Scientist: The target is an acyl dehydratase from Eubacteriales, and the binder is a 76-residue minibinder.

Target sequence: MKHLWDYQVNDSLPSREWWPTDLQLRQYAEASGDFNPIHLDEAFARKAGFDGIIAHGMLTMAQLGAMLTDWISEEGTLKSFEVRFKNMVRVGERIVFSGYIKDALSDAVKCDLIVTKANGEEVLTGSAEVSFKTKDSFRGNNINA

Starting binder: MEINITDYRLALFLIEGHKEGKDHGDFESYSSDDDSGFPDYVRIELPFTDEEMEEKLKKFIEKNGDKALKLIELLR

Where does the binder sit?

Colleague: Its strand pairs with the target strand running from K79 to F85, while its helices lie against target helices around Y28 and A62. Every structure and binding effect we discuss is computed, not measured.

Scientist: The first trial is E2W/I3L/L10Y. Binder E2 touches target N144, I3 grazes I143, and helical L10 rests on G65, A66 and T69. Does this variant retain less affinity than the starting baseline?

Colleague: No, it is predicted to retain about the same, so the baseline stays. W2 and L3 engage target I143, and Y10 switches to F81, apparently without net benefit.

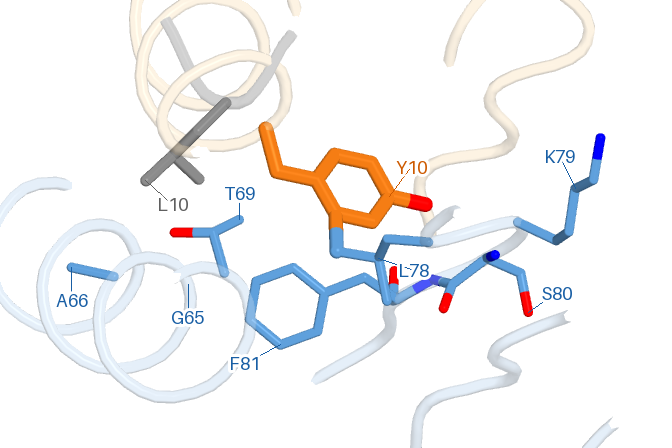
L10Y near target G65, A66, T69 and F81, with the old side chain gray, the new orange and target residues blue. Dashes in these pictures mark polar contacts in a single prediction; the text follows the consensus of the predictions, so the two can differ.

Scientist: Evaluate I5L/Y41D/L75F. I5 grazes target N141, strand residue Y41 contacts E82 and R84, and helical L75 meets R16, A62 and Q63.

Colleague: It probably underperforms the baseline. The pose shifts, and F75 trades target A62 and Q63 for A66. D41 forms a salt bridge with target R84 but sits near negative E82, so repulsion may contribute.

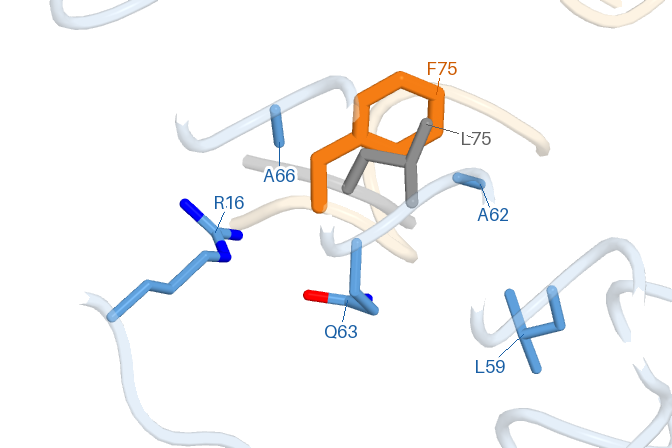
L75F near target R16, A62, Q63 and A66.

Scientist: Predict the consequence of Y41D/V42G/L74I. Besides Y41's contacts, V42 rests on target M61 and F85, and helical L74 on Q24, Q27 and Y28.

Colleague: Probably weaker engagement, with a shifted pose. I74 keeps its partners, but D41 loses target E82 and G42 keeps only backbone pairing. Stripping side-chain packing from the strand is a plausible cause.

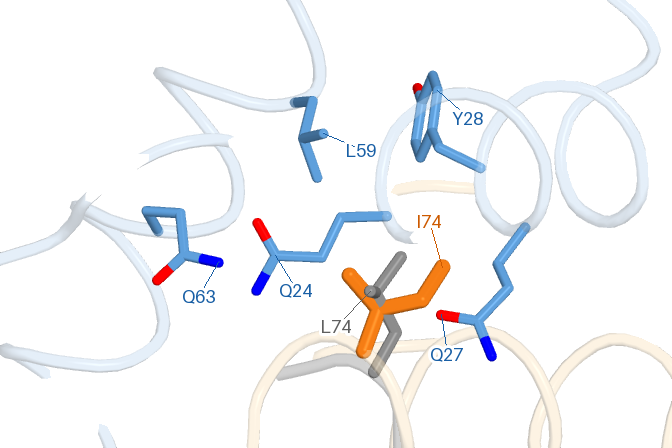
L74I beside target Q24, Q27 and Y28.

Scientist: How does T6I/F38R/I44N affect the favourability of binding? T6 touches target T69 and hydrogen-bonds to S73, loop residue F38 covers H39, G57 and M88, and I44 pairs with F81's backbone.

Colleague: It is predicted to go down. I6 cannot make the side-chain hydrogen bond, R38 loses target H39 and M88, and N44 puts a polar group near F81. Any of these could be responsible.

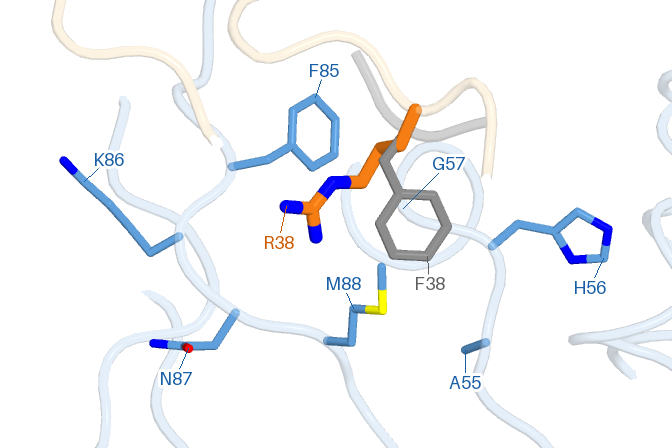
F38R near target G57, F85 and M88.

Scientist: I3 grazes target I143, R43 forms a salt bridge with E82, and L75 meets R16, A62 and Q63. Does I3L/R43K/L75M retain less affinity?

Colleague: No, predicted affinity is about the same. K43 touches target E82 without the salt bridge, and M75 keeps only A62, suggesting some tolerance for similar side chains.

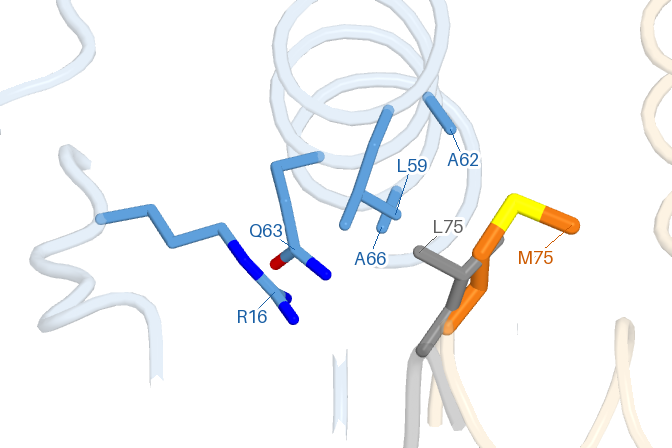
L75M near target R16, A62 and Q63.

Scientist: Evaluate I3T alone, at that loop position skimming target I143.

Colleague: It probably matches the baseline. T3 makes no lasting contact, so the isoleucine seems to contribute little.

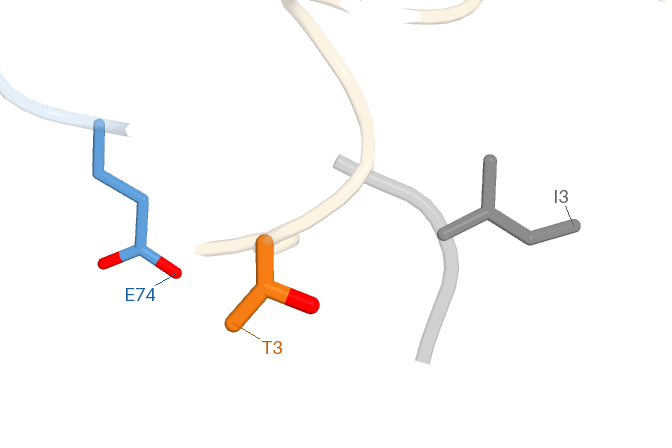
I3T near target E74, with the old binder laid onto the new pose.

Scientist: What follows from D35K, at a loop position with no stable target contact?

Colleague: Probably no change in engagement. K35 only brushes target A48, likely too lightly to matter.

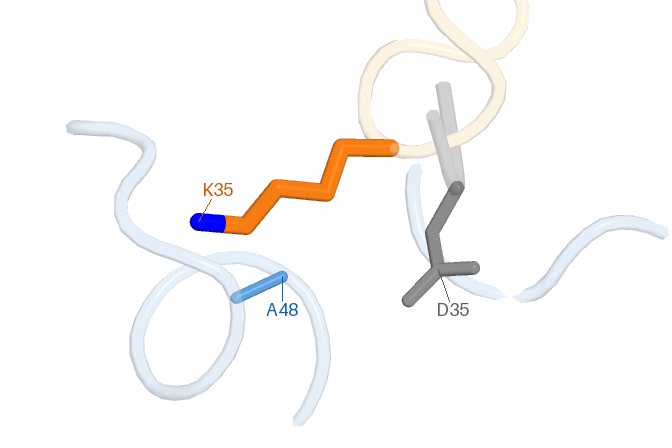
D35K near target A48.

Scientist: T6, in the first helix, touches target T69 and bonds to S73's backbone. How does T6N affect binding?

Colleague: Predicted favourability goes up, and this becomes the baseline. N6 keeps both contacts and adds hydrogen bonds to the backbone of target G76 and L78. Its amide reaches farther than threonine's hydroxyl and both donates and accepts, which probably suits this exposed backbone.

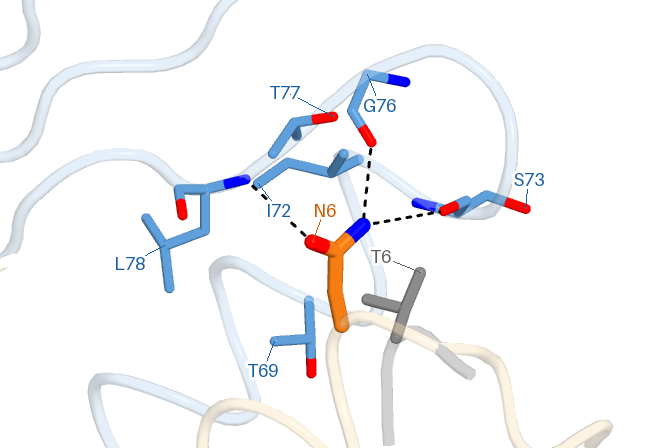
T6N among target T69, S73, G76 and L78.

Scientist: Does I3T/L14I/I44F retain less affinity? I3 now has no stable contact, helical L14 touches target A62, and I44 pairs with F81.

Colleague: No, it is predicted to hold more, and all three replacements carry forward. I14 adds target Y28 and M61, F44 rests against L78 and F81, and binder H18 gains hydrogen bonds to target Y28 and D34. Fuller hydrophobic packing is a likely reason, though the contributions of I14 and F44 cannot be separated.

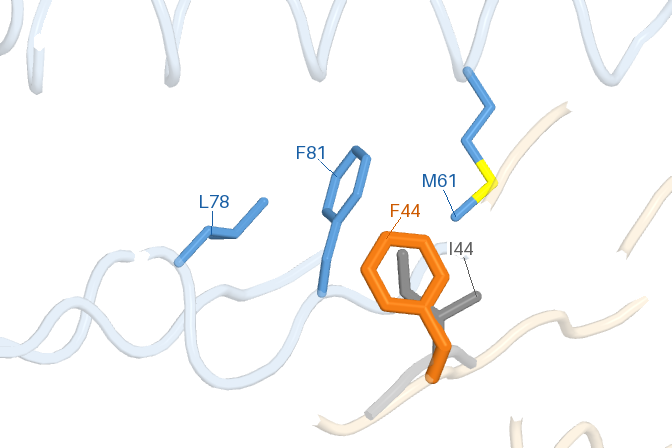
I44F beside target M61, L78 and F81.

Scientist: Evaluate I5K/F27I/E45S. Helical I5 and F27 lack stable target contacts, while strand residue E45 skims target K79 and S80.

Colleague: It probably matches the baseline and is not kept. S45 settles against target S80, while K5 and I27 stay uninvolved, suggesting these positions are peripheral.

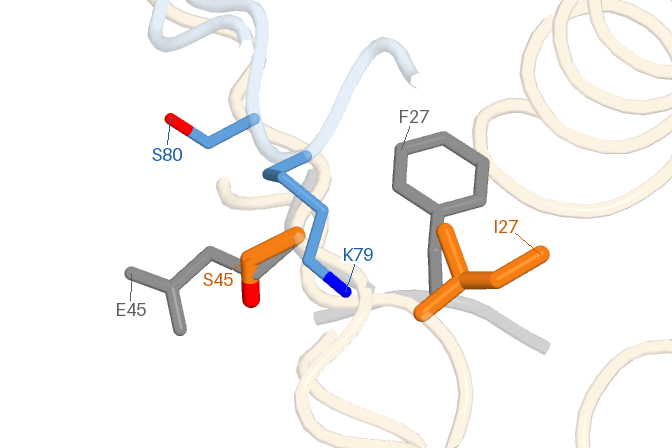
E45S and F27I, with target K79 and S80.

Scientist: Predict the consequence of N4T/S36P/I61L. Loop residue N4 touches target E74; S36 in a loop and I61 in a helix have no lasting target partners.

Colleague: Probably stronger engagement, making this the baseline. T4 still touches target E74 and the others gain nothing, so contacts do not explain it. Proline might stiffen its loop, but that is conjecture.

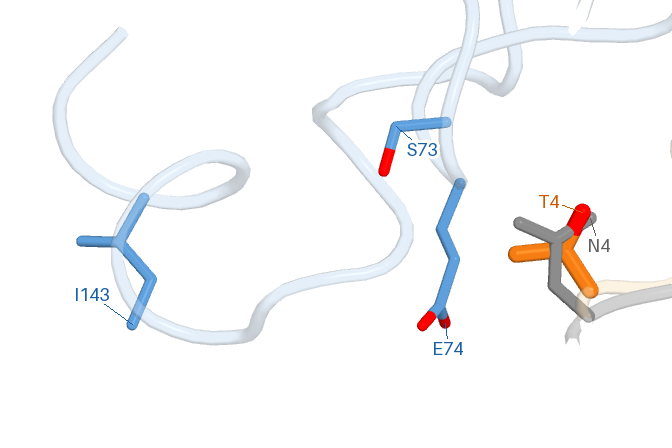
N4T near target S73, E74 and I143.

Scientist: Binder D34, in that same loop, holds no target residue. How does D34I affect the favourability of binding?

Colleague: It is essentially unaffected in the prediction, so the baseline stands. I34 lies against target F85, K86, N87 and M88, but added contact need not bring a gain.

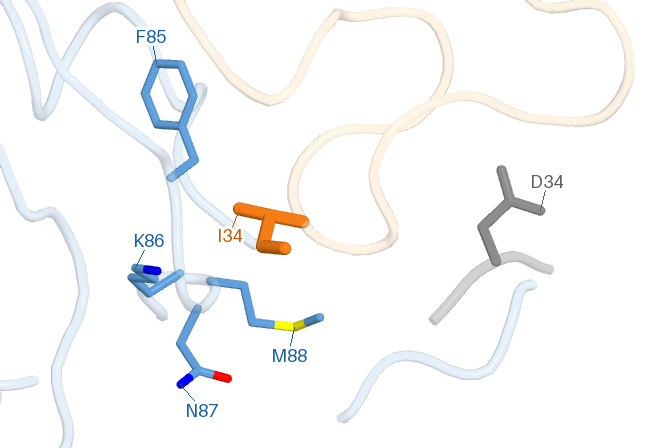
D34I beside target F85, K86, N87 and M88, with the old binder laid onto the new pose.

Scientist: E20, in the first helix, also lacks a target partner. Does E20Q retain less affinity?

Colleague: No, it is expected to retain about the same. Q20 stays out of contact too, so this charge seems unimportant.

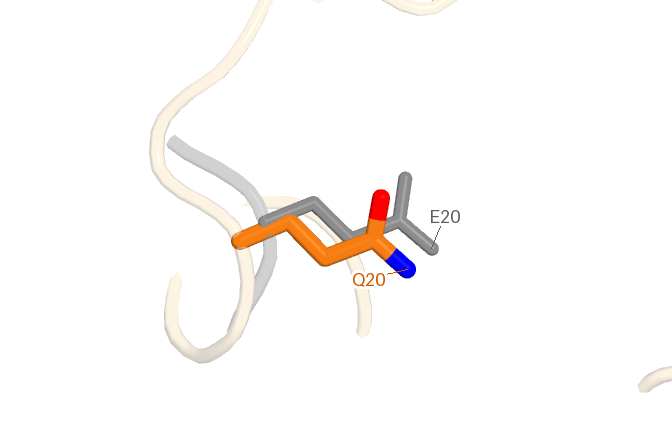
E20Q, with no target residue close enough to draw.

Scientist: Evaluate V42G/R43T/L74V. V42 nestles against target M58, M61 and F85, R43 pairs with E82, and L74 spans Q24, Q27 and Y28.

Colleague: It probably underperforms the baseline by a wide margin. G42 loses its packing and its backbone bond to target V83, T43 loses the salt bridge, and V74 reaches only Q27. The smaller side chains likely loosen strand and helix together.

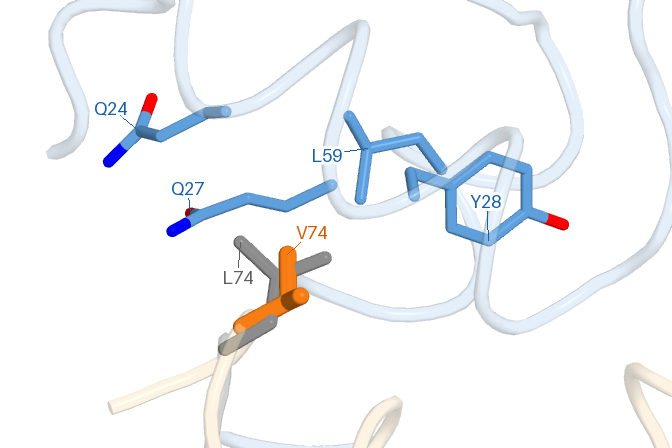
L74V beside target Q24, Q27 and Y28.

Scientist: The backbone of loop residue P47 hydrogen-bonds to target K79. What does P47Y do to engagement?

Colleague: Probably little. Y47 has no lasting contact, so that bond appears dispensable.

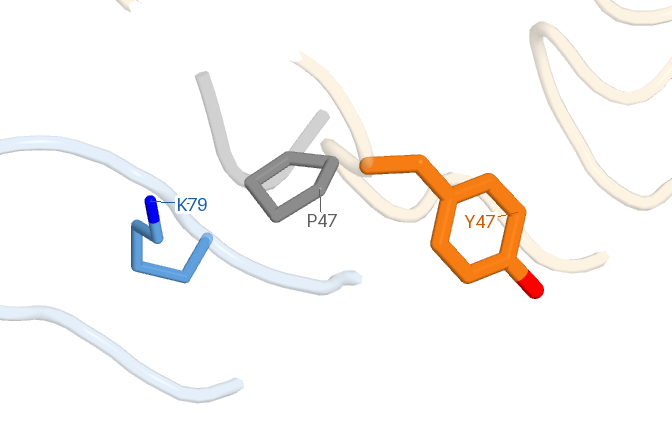
P47Y near target K79.

Scientist: How does H18E/V42G/L74V affect the favourability of binding? Helical H18 bonds to target Y28 and D34 and touches S32 and M58; V42 and L74 sit as before.

Colleague: It goes down in the prediction. E18 keeps the bond to target Y28 but brings negative charge beside target D34. Repulsion may add to the packing lost by G42 and V74, though no single replacement can be blamed.

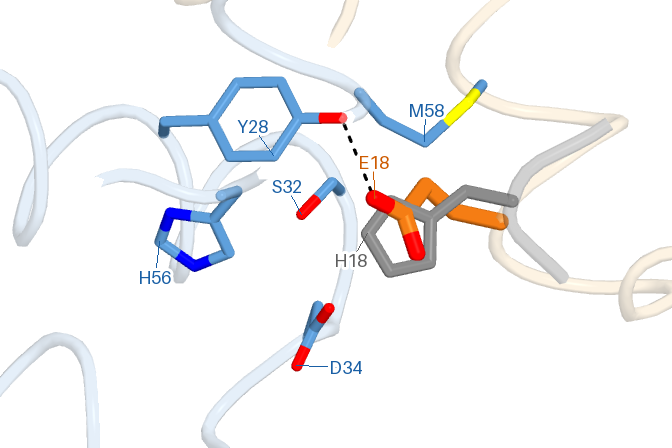
H18E among target Y28, S32, D34 and M58.

Scientist: Does T4N/N6T/F44I retain less affinity? T4 touches target E74, N6 bonds to S73, G76 and L78, and F44 now shows only backbone pairing with F81.

Colleague: Yes, it is predicted to retain far less. N4 merely grazes target S73 and T6 loses those hydrogen bonds, although I44 gains packing against M61 and F81. Given T6N's effect alone, losing the amide probably explains part of the drop.

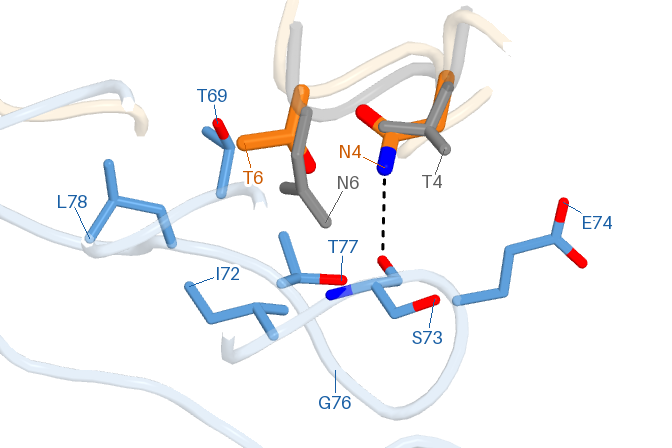
N6T and T4N near target S73, E74, G76 and L78.

Scientist: Evaluate F44M/L46A/L75N. F44 and L46 pair with the backbone of target F81 and K79, while L75 bonds to R16 and covers A62, Q63 and A66.

Colleague: It probably falls far below the baseline. The backbone bonds survive, M44 touches target L78, and N75 bonds to Q63 but loses A66. Reduced hydrophobic bulk may be the cost, though the contacts hardly explain its size.

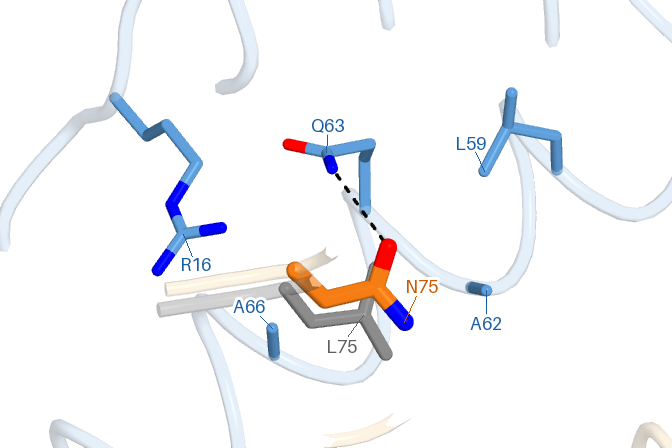
L75N near target R16, A62, Q63 and A66.

Scientist: Which design is best overall?

Colleague: The one carrying I3T/N4T/T6N/L14I/S36P/I44F/I61L. It is predicted to bind far better than the start, with a confidently modelled interface.

Its sequence is: METTINDYRLALFIIEGHKEGKDHGDFESYSSDDDPGFPDYVRFELPFTDEEMEEKLKKFLEKNGDKALKLIELLR

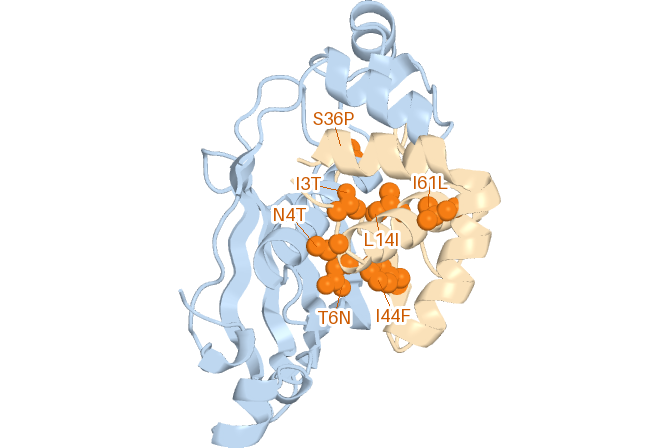
The final complex, with the target pale blue, the binder pale orange and side chains that differ from the start as orange spheres.

Scientist: What does this target want from a binder?

Colleague: The predictions favor a strand paired with the target backbone from K79 to F85, flanked by hydrophobic helix contacts. The clearest single preference is asparagine at binder position 6, bonding to the backbone of target S73, G76 and L78.

Grouped replacements give less direct support to binder V42 against target M58, M61 and F85, to I14 with F44, and to leucine-sized hydrophobic side chains at 74 and 75. Binder Y41 and H18 supply hydrogen bonds that seem to suit the acidic target residues E82 and D34.

The predictions disfavor combinations that put acids at binder positions 18 or 41, glycine at 42, or asparagine at 44 or 75. Extra contacts at the edges bring little predicted benefit, so the priority is to satisfy the target's exposed backbone while keeping its hydrophobic patches covered.